User: My target is a bacterial methyltransferase type 11 domain-containing protein: MSSAAQHPNTEADTEAGQAVYSPWVLRVYDFWVLALSNRLAWRCSSPRILAHYDAHVGARHLDVGVGSGWFLDRARFPASPELWLLDLNANSLRFTAERVARYQPKSVRADVLAPVDLPAGHFESIALNYLMHCLPGGFESKGAAFAHLAPALAPAGVLFGSTILNVGVDHNLFGRKLVSVYNDKGIFGNASDGLEGLRAALERSFEIVDIEVVGTVALFSARQPKP
My starting nanobody is: QVQLQESGGGLVQPGGSLRLSCAASGFTFSDFLMSWVRQAPGEGREWVSVIFMFVDAAIYVDSVKGRFTIARDNVKNTLYLLMDSLKSDDTAVYYCAKTTQSRYGDIFLYWGQGTQVTVSS

Computed backbone of the complex, before any changes:
Amino acid sequence: MSSAAQHPNTEADTEAGQAVYSPWVLRVYDFWVLALSNRLAWRCSSPRILAHYDAHVGARHLDVGVGSGWFLDRARFPASPELWLLDLNANSLRFTAERVARYQPKSVRADVLAPVDLPAGHFESIALNYLMHCLPGGFESKGAAFAHLAPALAPAGVLFGSTILNVGVDHNLFGRKLVSVYNDKGIFGNASDGLEGLRAALERSFEIVDIEVVGTVALFSARQPKP
Amino acid sequence: QVQLQESGGGLVQPGGSLRLSCAASGFTFSDFLMSWVRQAPGEGREWVSVIFMFVDAAIYVDSVKGRFTIARDNVKNTLYLLMDSLKSDDTAVYYCAKTTQSRYGDIFLYWGQGTQVTVSS
């Protein structure tokens, strides 16, 4: 998790939180939190999201917004991949790079909401898996991420991902509470995120857009970047 | 300011029971995942149990399943660990922890000073 793995329970620790990067704790939290929240709140299981990832991932691959790397670590690449990681958070990059060290990934520290310097037409696949709901703003603005990434996608490549919607979906009581709390804490920025906004944002950069909503989660893919 | 104060530890014989408590303040207790973490002498910290917010669900490390029960009281802002059938291997300092996650995916644990549990014959 953090590049500077902290000694838990130092004198400073009793009054403030610290990033914890124990592999055991993180694997337990990632698995159980993801499994429970996805199944009980968002009603789109982790296996379903992983299946979406597996259906689209190519051998020359960029993962944007890597988080803890849980899905990436389990992805079934079609061949030994050329893997790139992009995230604003250096700790997430370091942890995920270690988690998938077998692929010797390249790390790019960048904000996808700003222009990014990536090789043109290079990637067979670009994933924004469980990312857009964490970005601030509505799709009118944060959809710029798709435009910034589209030039790096090969002509026959696919940009794909998943995101938790808030507008036009039926959240259960657990989901409504989590969305409210997470937006209040700045963990989510999806207050105005809906299917039509997502589709419009993708269609500004891509000719072919497919979106399936499972529970409150949009699973999307986009092909044929517009010139 | 987040404050977590553990209590209820002590010396107990093998097979005995203890109830740990953690008084929480400085945050909306009911909105957070809460955990017990322990540290045995000379060892790193071991996650023991987590209890989820909003649902009556918990998970446990295999070594304590069936013996320990995590519970929360959202009215009193208190986390509990009911420990039964204690073994010498359960000897450790037990910490109550609040879990939070940043927008960037970092996981932060806030914890207090802990409470000592000693299981000896």
């Amino acid at each position: 998790m953090s590049s500077a793995a902290q000694h838990p329970n130092t004198e400073a620790d009793t009054e403030a939180g610290q990033a914890v990067y124990s592999p055991w704790v993180l694997r337990v939290y990632d698995f159980w939190v993801l499994a429970l929240s996805n199944r009980l709140a968002w009603r789109c299981s982790s296996p379903r999201i992983l299946a979406h990832y597996d259906a689209h991932v190519g051998a020359r691959h960029l993962d944007v917004g890597v988080g803890s790397g849980w899905f990436l670590d389990r992805a079934r690449f079609p061949a030994s991949p050329e893997l790139w990681l992009l995230d604003l958070n250096a700790n997430s990059l370091r942890f995920t790079a270690e988690r998938v060290a077998r692929y010797q990934p390249k790390s790019v520290r960048a904000d996808v909401l700003a222009p990014v310097d990536l090789p043109a037409g290079h990637f067979e696949s670009i994933a924004l898996n469980y990312l857009m709901h964490c970005l601030p703003g509505g799709f009118e603005s944060k959809g710029a991420a798709f435009a910034h990434l589209a030039p790096a996608l090969a002509p026959a490549g696919v940009l794909f991902g998943s995101t938790i919607l808030n507008v036009g979906v039926d959240h259960n009581l657990f989901g409504r509470k989590l969305v409210s709390v997470y937006n209040d804490k700045g963990i989510f920025g999806n207050a105005s995120d809906g299917l039509e906004g997502l589709r419009a944002a993708l269609e500004r950069s891509f000719e072919i857009v497919d979106i399936e909503v499972v529970g409150t989660v949009a699973l999307f893919s986009a092909r044929q970047p517009k010139p | 300011q987040v404050q977590l104060q553990e209590s209820g530890g002590g010396l107990v014989q093998p097979g005995g029971s203890l109830r740990l408590s953690c008084a929480a303040s400085g945050f909306t207790f009911s909105d957070f995942l809460m955990s017990w973490v322990r540290q045995a002498p000379g060892e790193g910290r071991e996650w023991v149990s987590v209890i989820f917010m909003f649902v009556d669900a918990a998970i446990y490390v295999d070594s304590v399943k069936g013996r320990f029960t995590i519970a929360r009281d959202n009215v009193k802002n208190t986390l509990y660990l009911l420990m039964d059938s204690l073994k010498s291997d359960d000897t450790a300092v037990y910490y109550c922890a609040k879990t939070t996650q940043s927008r960037y995916g970092d996981i932060f644990l806030y914890w207090g000073q802990g409470t000592q549990v000693t299981v000896s014959s």
How does it sit?

Model: Binder CDR2 lays F52 against target W32 and L36, and F54 against target F174, K177, L178 and V181. Binder CDR3 runs along target G17 to V20 and reaches N89 and G186. Numbering is sequential along each chain. All structures and outcomes here are computed, with no measurements involved.

User: Any binding benefit from R to S at position 103 with Y to R at position 104?

Model: None; the pair is a predicted liability. Binder R103 hydrogen-bonds to the backbone of target C134 and G186, while binder Y104 rests on target L88 and N89. The new design cannot be placed reliably, and neither replacement can be blamed alone.

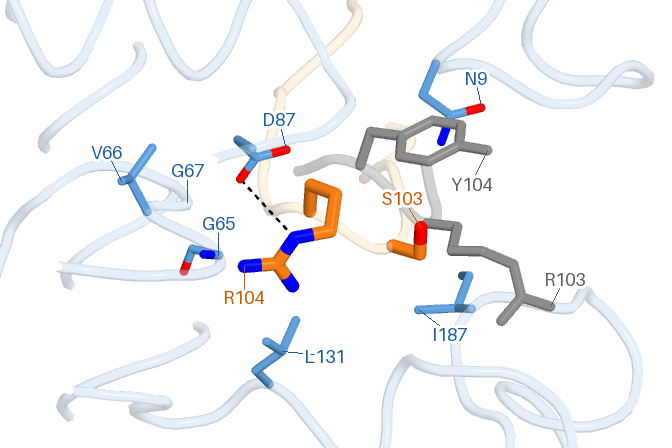
R to S at position 103 and Y to R at position 104, old side chains gray and new orange, with target residues including D87, L131 and I187 in blue. The close-ups each come from a single predicted structure, whose polar contacts are dashed; the description keeps to bonds found in a majority of the models.

User: Which direction does binding move with L to V at position 109?

Model: Upward, as predicted, making this design the incumbent. Both side chains touch target V20, but binder V109 adds a backbone-to-backbone hydrogen bond with target Q18. Valine favors extended backbones, which may help that pairing. The pose also shifts, bringing binder I59 onto target W24 and binder Q101 onto target Y29.

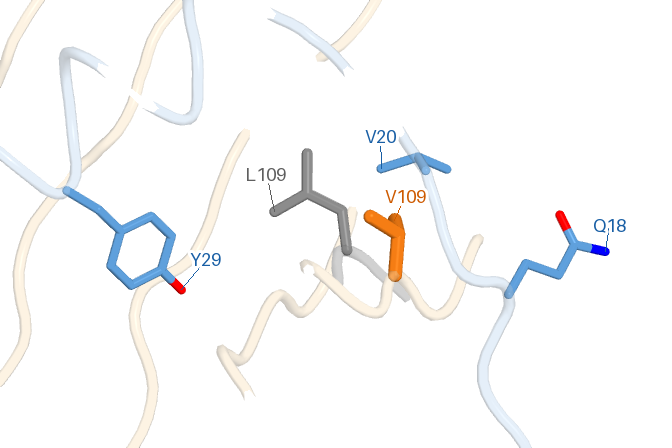
L to V at position 109, with target Q18, V20 and Y29.

User: State how K to R at position 98 with F to Y at position 108 alters the interaction.

Model: The modelled interaction is enhanced, and both carry forward. Binder K98 has no stable partner, whereas arginine, with more hydrogen-bond donors, engages the backbone of target E15. Binder F108 touches target G17 and A19; tyrosine keeps A19. Their separate contributions are unresolved.

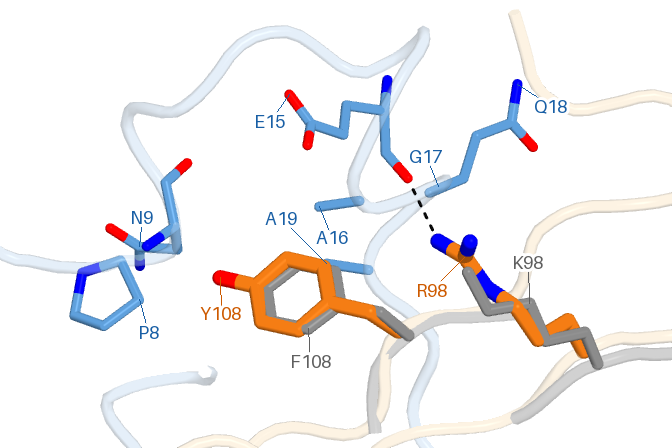
K to R at position 98 and F to Y at position 108, with target E15 through A19.

User: Does Q to I at position 101 tend to improve or spoil binding?

Model: It spoils predicted binding badly. Isoleucine keeps glutamine's contact with target Y29 and adds V28, but the pose moves. Binder L33, F54 and R98 lose their contacts with target Y29, W32 and E15, respectively. A branched side chain may fit poorly here.

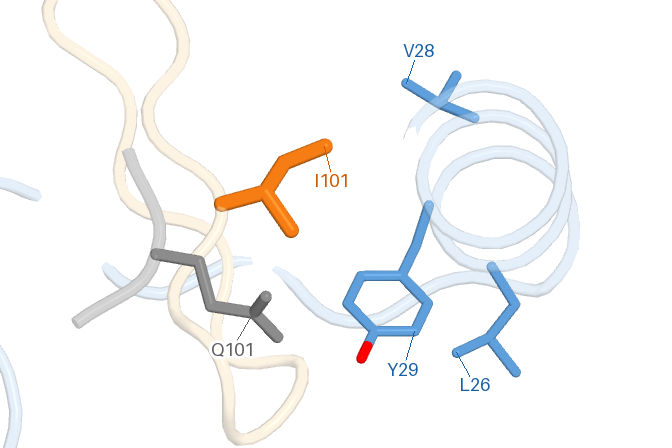
Q to I at position 101, with target L26, V28 and Y29.

User: Does T to L at position 100 make it bind better?

Model: No, expected binding stays about the same, so threonine remains. It only grazes target A16 and Y29, and leucine merely brushes target Y29, K185 and I187, probably too lightly to matter.

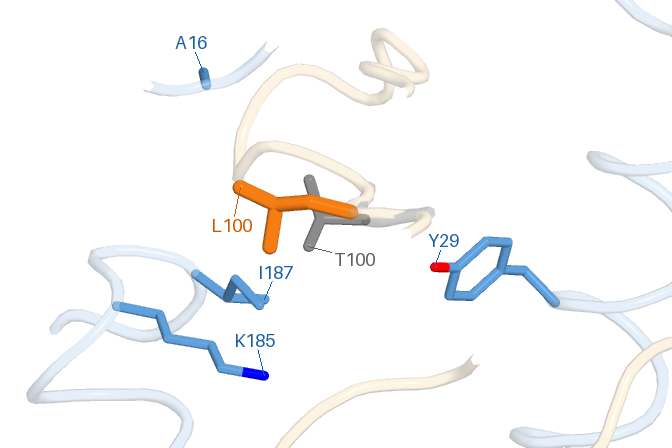
T to L at position 100, with target A16, Y29, K185 and I187.

User: Any benefit from I to E at position 107?

Model: None; it is a large predicted liability. Binder I107 pairs its backbone with target V20 and nestles against V25, L26 and Y29. The glutamate design has no dependable pose, but burying a charge among those hydrophobic residues would plausibly be costly.

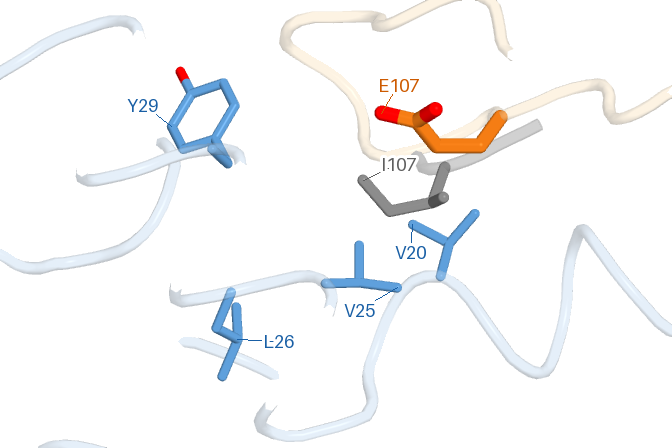
I to E at position 107, with target V20, V25, L26 and Y29.

User: Which way does binding move with D to E at position 31?

Model: Upward in the prediction, giving a new incumbent. Either acid forms a salt bridge with target K177, touches V181 and hydrogen-bonds through its backbone to K185. Binder F54 loses contact with target W32, so the contacts do not explain the gain.

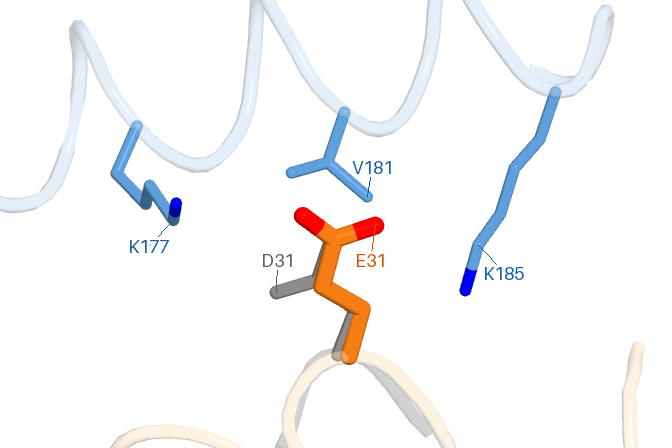
D to E at position 31, with target K177, V181 and K185.

User: State how R to N at position 103 alters the interaction.

Model: The computed interaction is diminished, so arginine stays. Asparagine still touches target I187 but loses the hydrogen bonds to the backbone of target C134 and G186. It is probably too short to reach them.

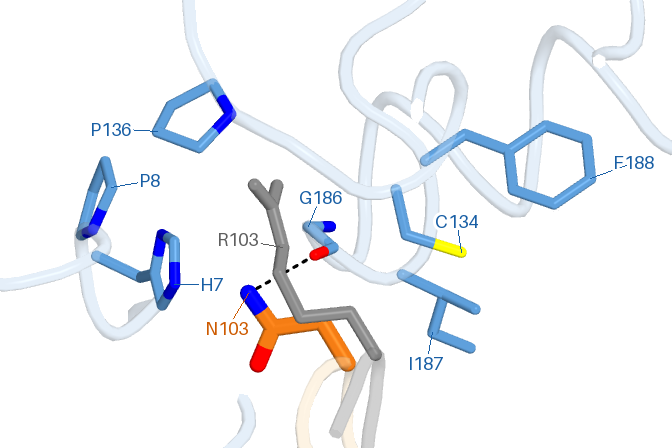
R to N at position 103, with target C134, P136, G186 and I187.

User: Does L to F at position 33 improve or spoil binding?

Model: It improves predicted binding and joins the incumbent. Leucine contacts target Y29, while phenylalanine spans Y29 and W32, suggesting that a broad ring suits this aromatic patch. Binder M53 also regains a contact with target Y182.

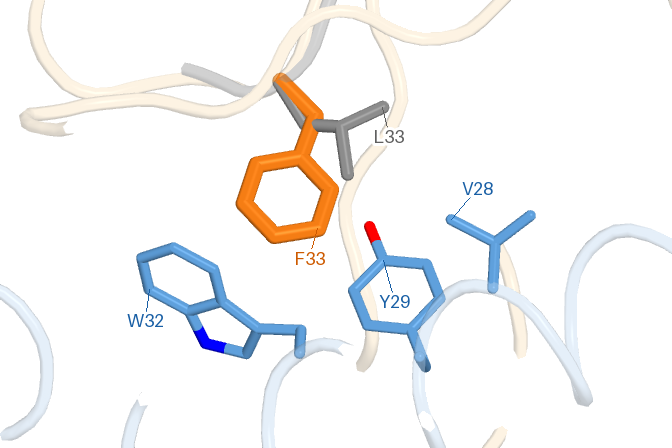
L to F at position 33, with target V28, Y29 and W32.

User: Does T to I at position 99 with Y to F at position 104 make it bind better?

Model: No, modelled binding is about level, and neither is kept. Binder I99 still touches target Y29 but lacks threonine's backbone hydrogen bond to it. Binder F104 preserves tyrosine's contacts with target L88, N89 and S92. The hydroxyl looks dispensable, though the two replacements could offset each other.

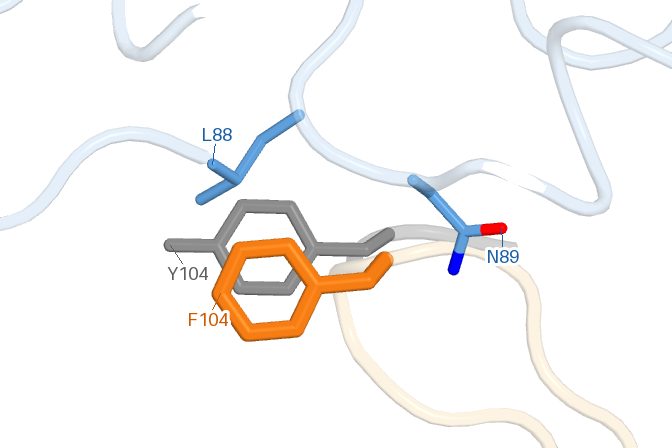
Y to F at position 104, with target L88 and N89.

User: Any benefit from R to N at position 98?

Model: None; it is a predicted loss. The hydrogen bond to the backbone of target E15 disappears, and asparagine finds no lasting partner. Contacts elsewhere also rearrange, but arginine's reach appears useful.

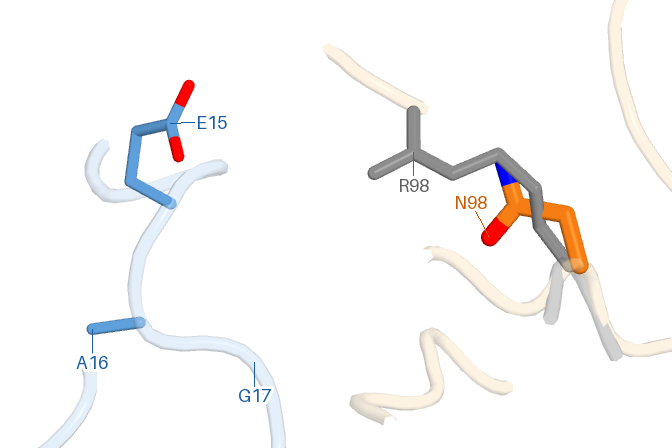
R to N at position 98, with target E15, A16 and G17.

User: Where does binding go with D to L at position 106?

Model: Downward, by prediction. Binder D106 hydrogen-bonds to target N89, whereas leucine just leans on target Y21, N89 and N91. Binder Y104 also loses its backbone bond to target N89. This patch seems to prefer a polar partner.

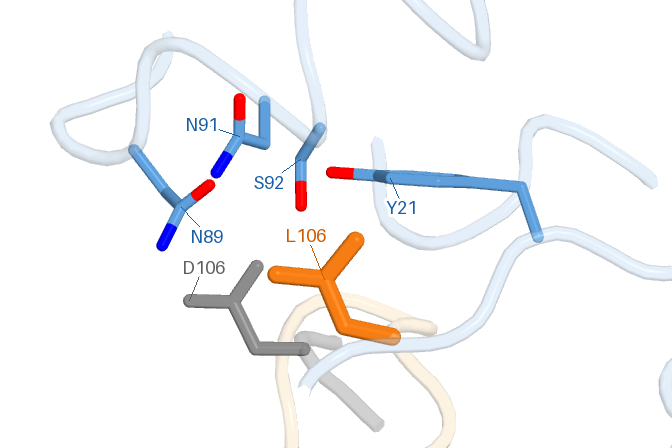
D to L at position 106, with target Y21, N89, N91 and S92.

User: State how Y to W at position 108 alters the interaction.

Model: Its predicted strength is essentially unaltered, so tyrosine stays. Tryptophan keeps the contacts with target A16 and A19 and spreads onto P8, G17 and Q18, without evident reward for covering more surface.

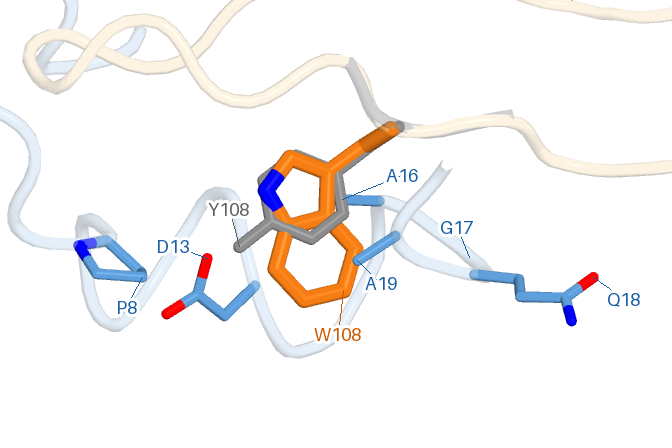
Y to W at position 108, with target P8 and A16 through A19.

User: Does Y to L at position 108 improve or spoil binding?

Model: Neither, judging by the prediction, and the incumbent stands. Leucine touches target A16 and A19 as tyrosine does, suggesting that a ring is unnecessary here.

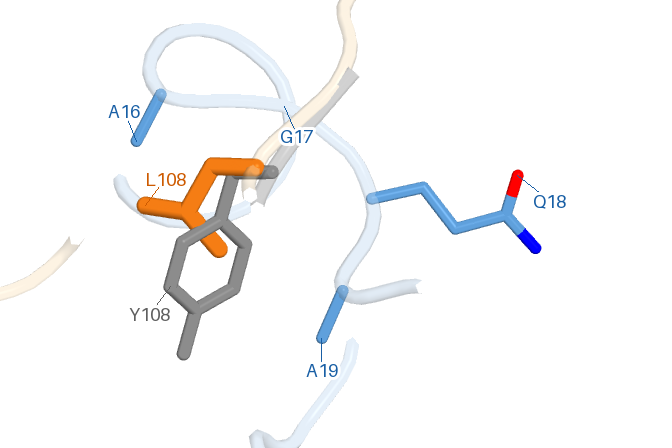
Y to L at position 108, with target A16 through A19.

User: Does T to L at position 99 make it bind better?

Model: Yes, predicted binding goes up, and leucine is kept. Threonine lies against target Y29, while leucine only skims V25 and Y29, and binder positions 99 and 100 lose their backbone bonds to that tyrosine. Binder I107 regains target Y29, but it also does so in designs that fail to improve, leaving the gain unexplained.

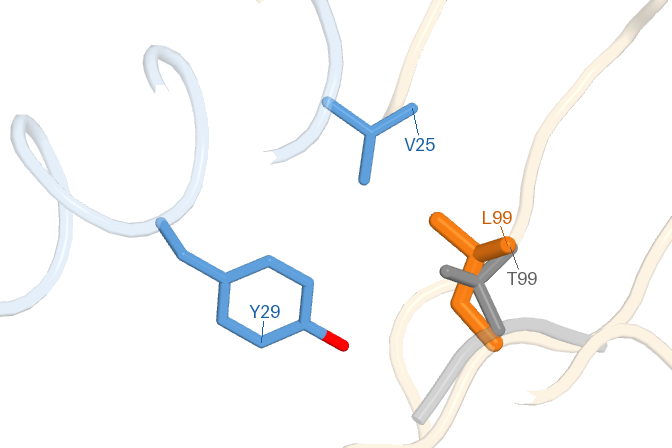
T to L at position 99, with target V25 and Y29.

User: Any benefit from Q to Y at position 101?

Model: None; expected binding falls, so glutamine stays. Tyrosine keeps the contact with target Y29 and adds V25, but binder I107 loses target Y29. As with isoleucine here, extra hydrophobic contact may come at the expense of other residues.

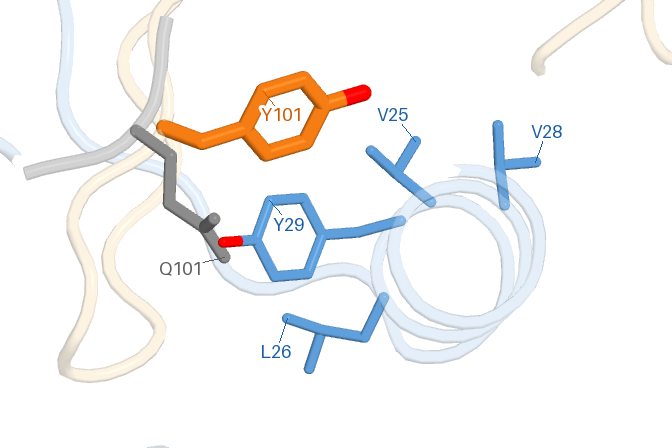
Q to Y at position 101, with target V25, L26, V28 and Y29.

User: Which design ranks highest, and what does this target want?

Model: The incumbent, with binder E31, F33, R98, L99, Y108 and V109, is predicted to bind far better than the start: QVQLQESGGGLVQPGGSLRLSCAASGFTFSEFFMSWVRQAPGEGREWVSVIFMFVDAAIYVDSVKGRFTIARDNVKNTLYLLMDSLKSDDTAVYYCARLTQSRYGDIYVYWGQGTQVTVSS

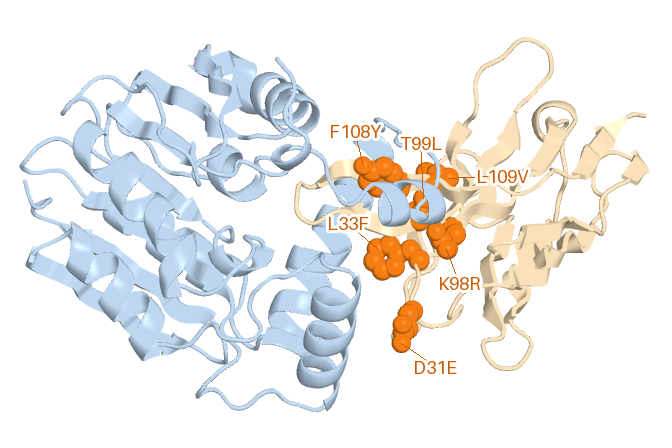
The whole final complex, target pale blue and binder pale orange, with side chains that differ from the start as orange spheres.

The predictions favor hydrophobic coverage of the target's helices: binder F33 on target Y29 and W32, binder I107 on target V25, L26 and Y29, and the unvaried binder F52 and F54 around target W32 and F174, respectively.

On the polar side, they favor long arginines at binder 98 and 103 to reach the target's backbone, aspartate at 106 for target N89, and backbone pairing of binder V109 with target Q18. Binder E31 and L99 are preferred for unclear reasons, and the salt bridge to target K177 is absent from the final model. Binder positions 100 and 108 tolerate the replacements tried.

They disfavor shortening either arginine, putting an acid at binder 107, or trading polar side chains at binder 101 and 106 for more hydrophobic ones, even when those touch more of the target.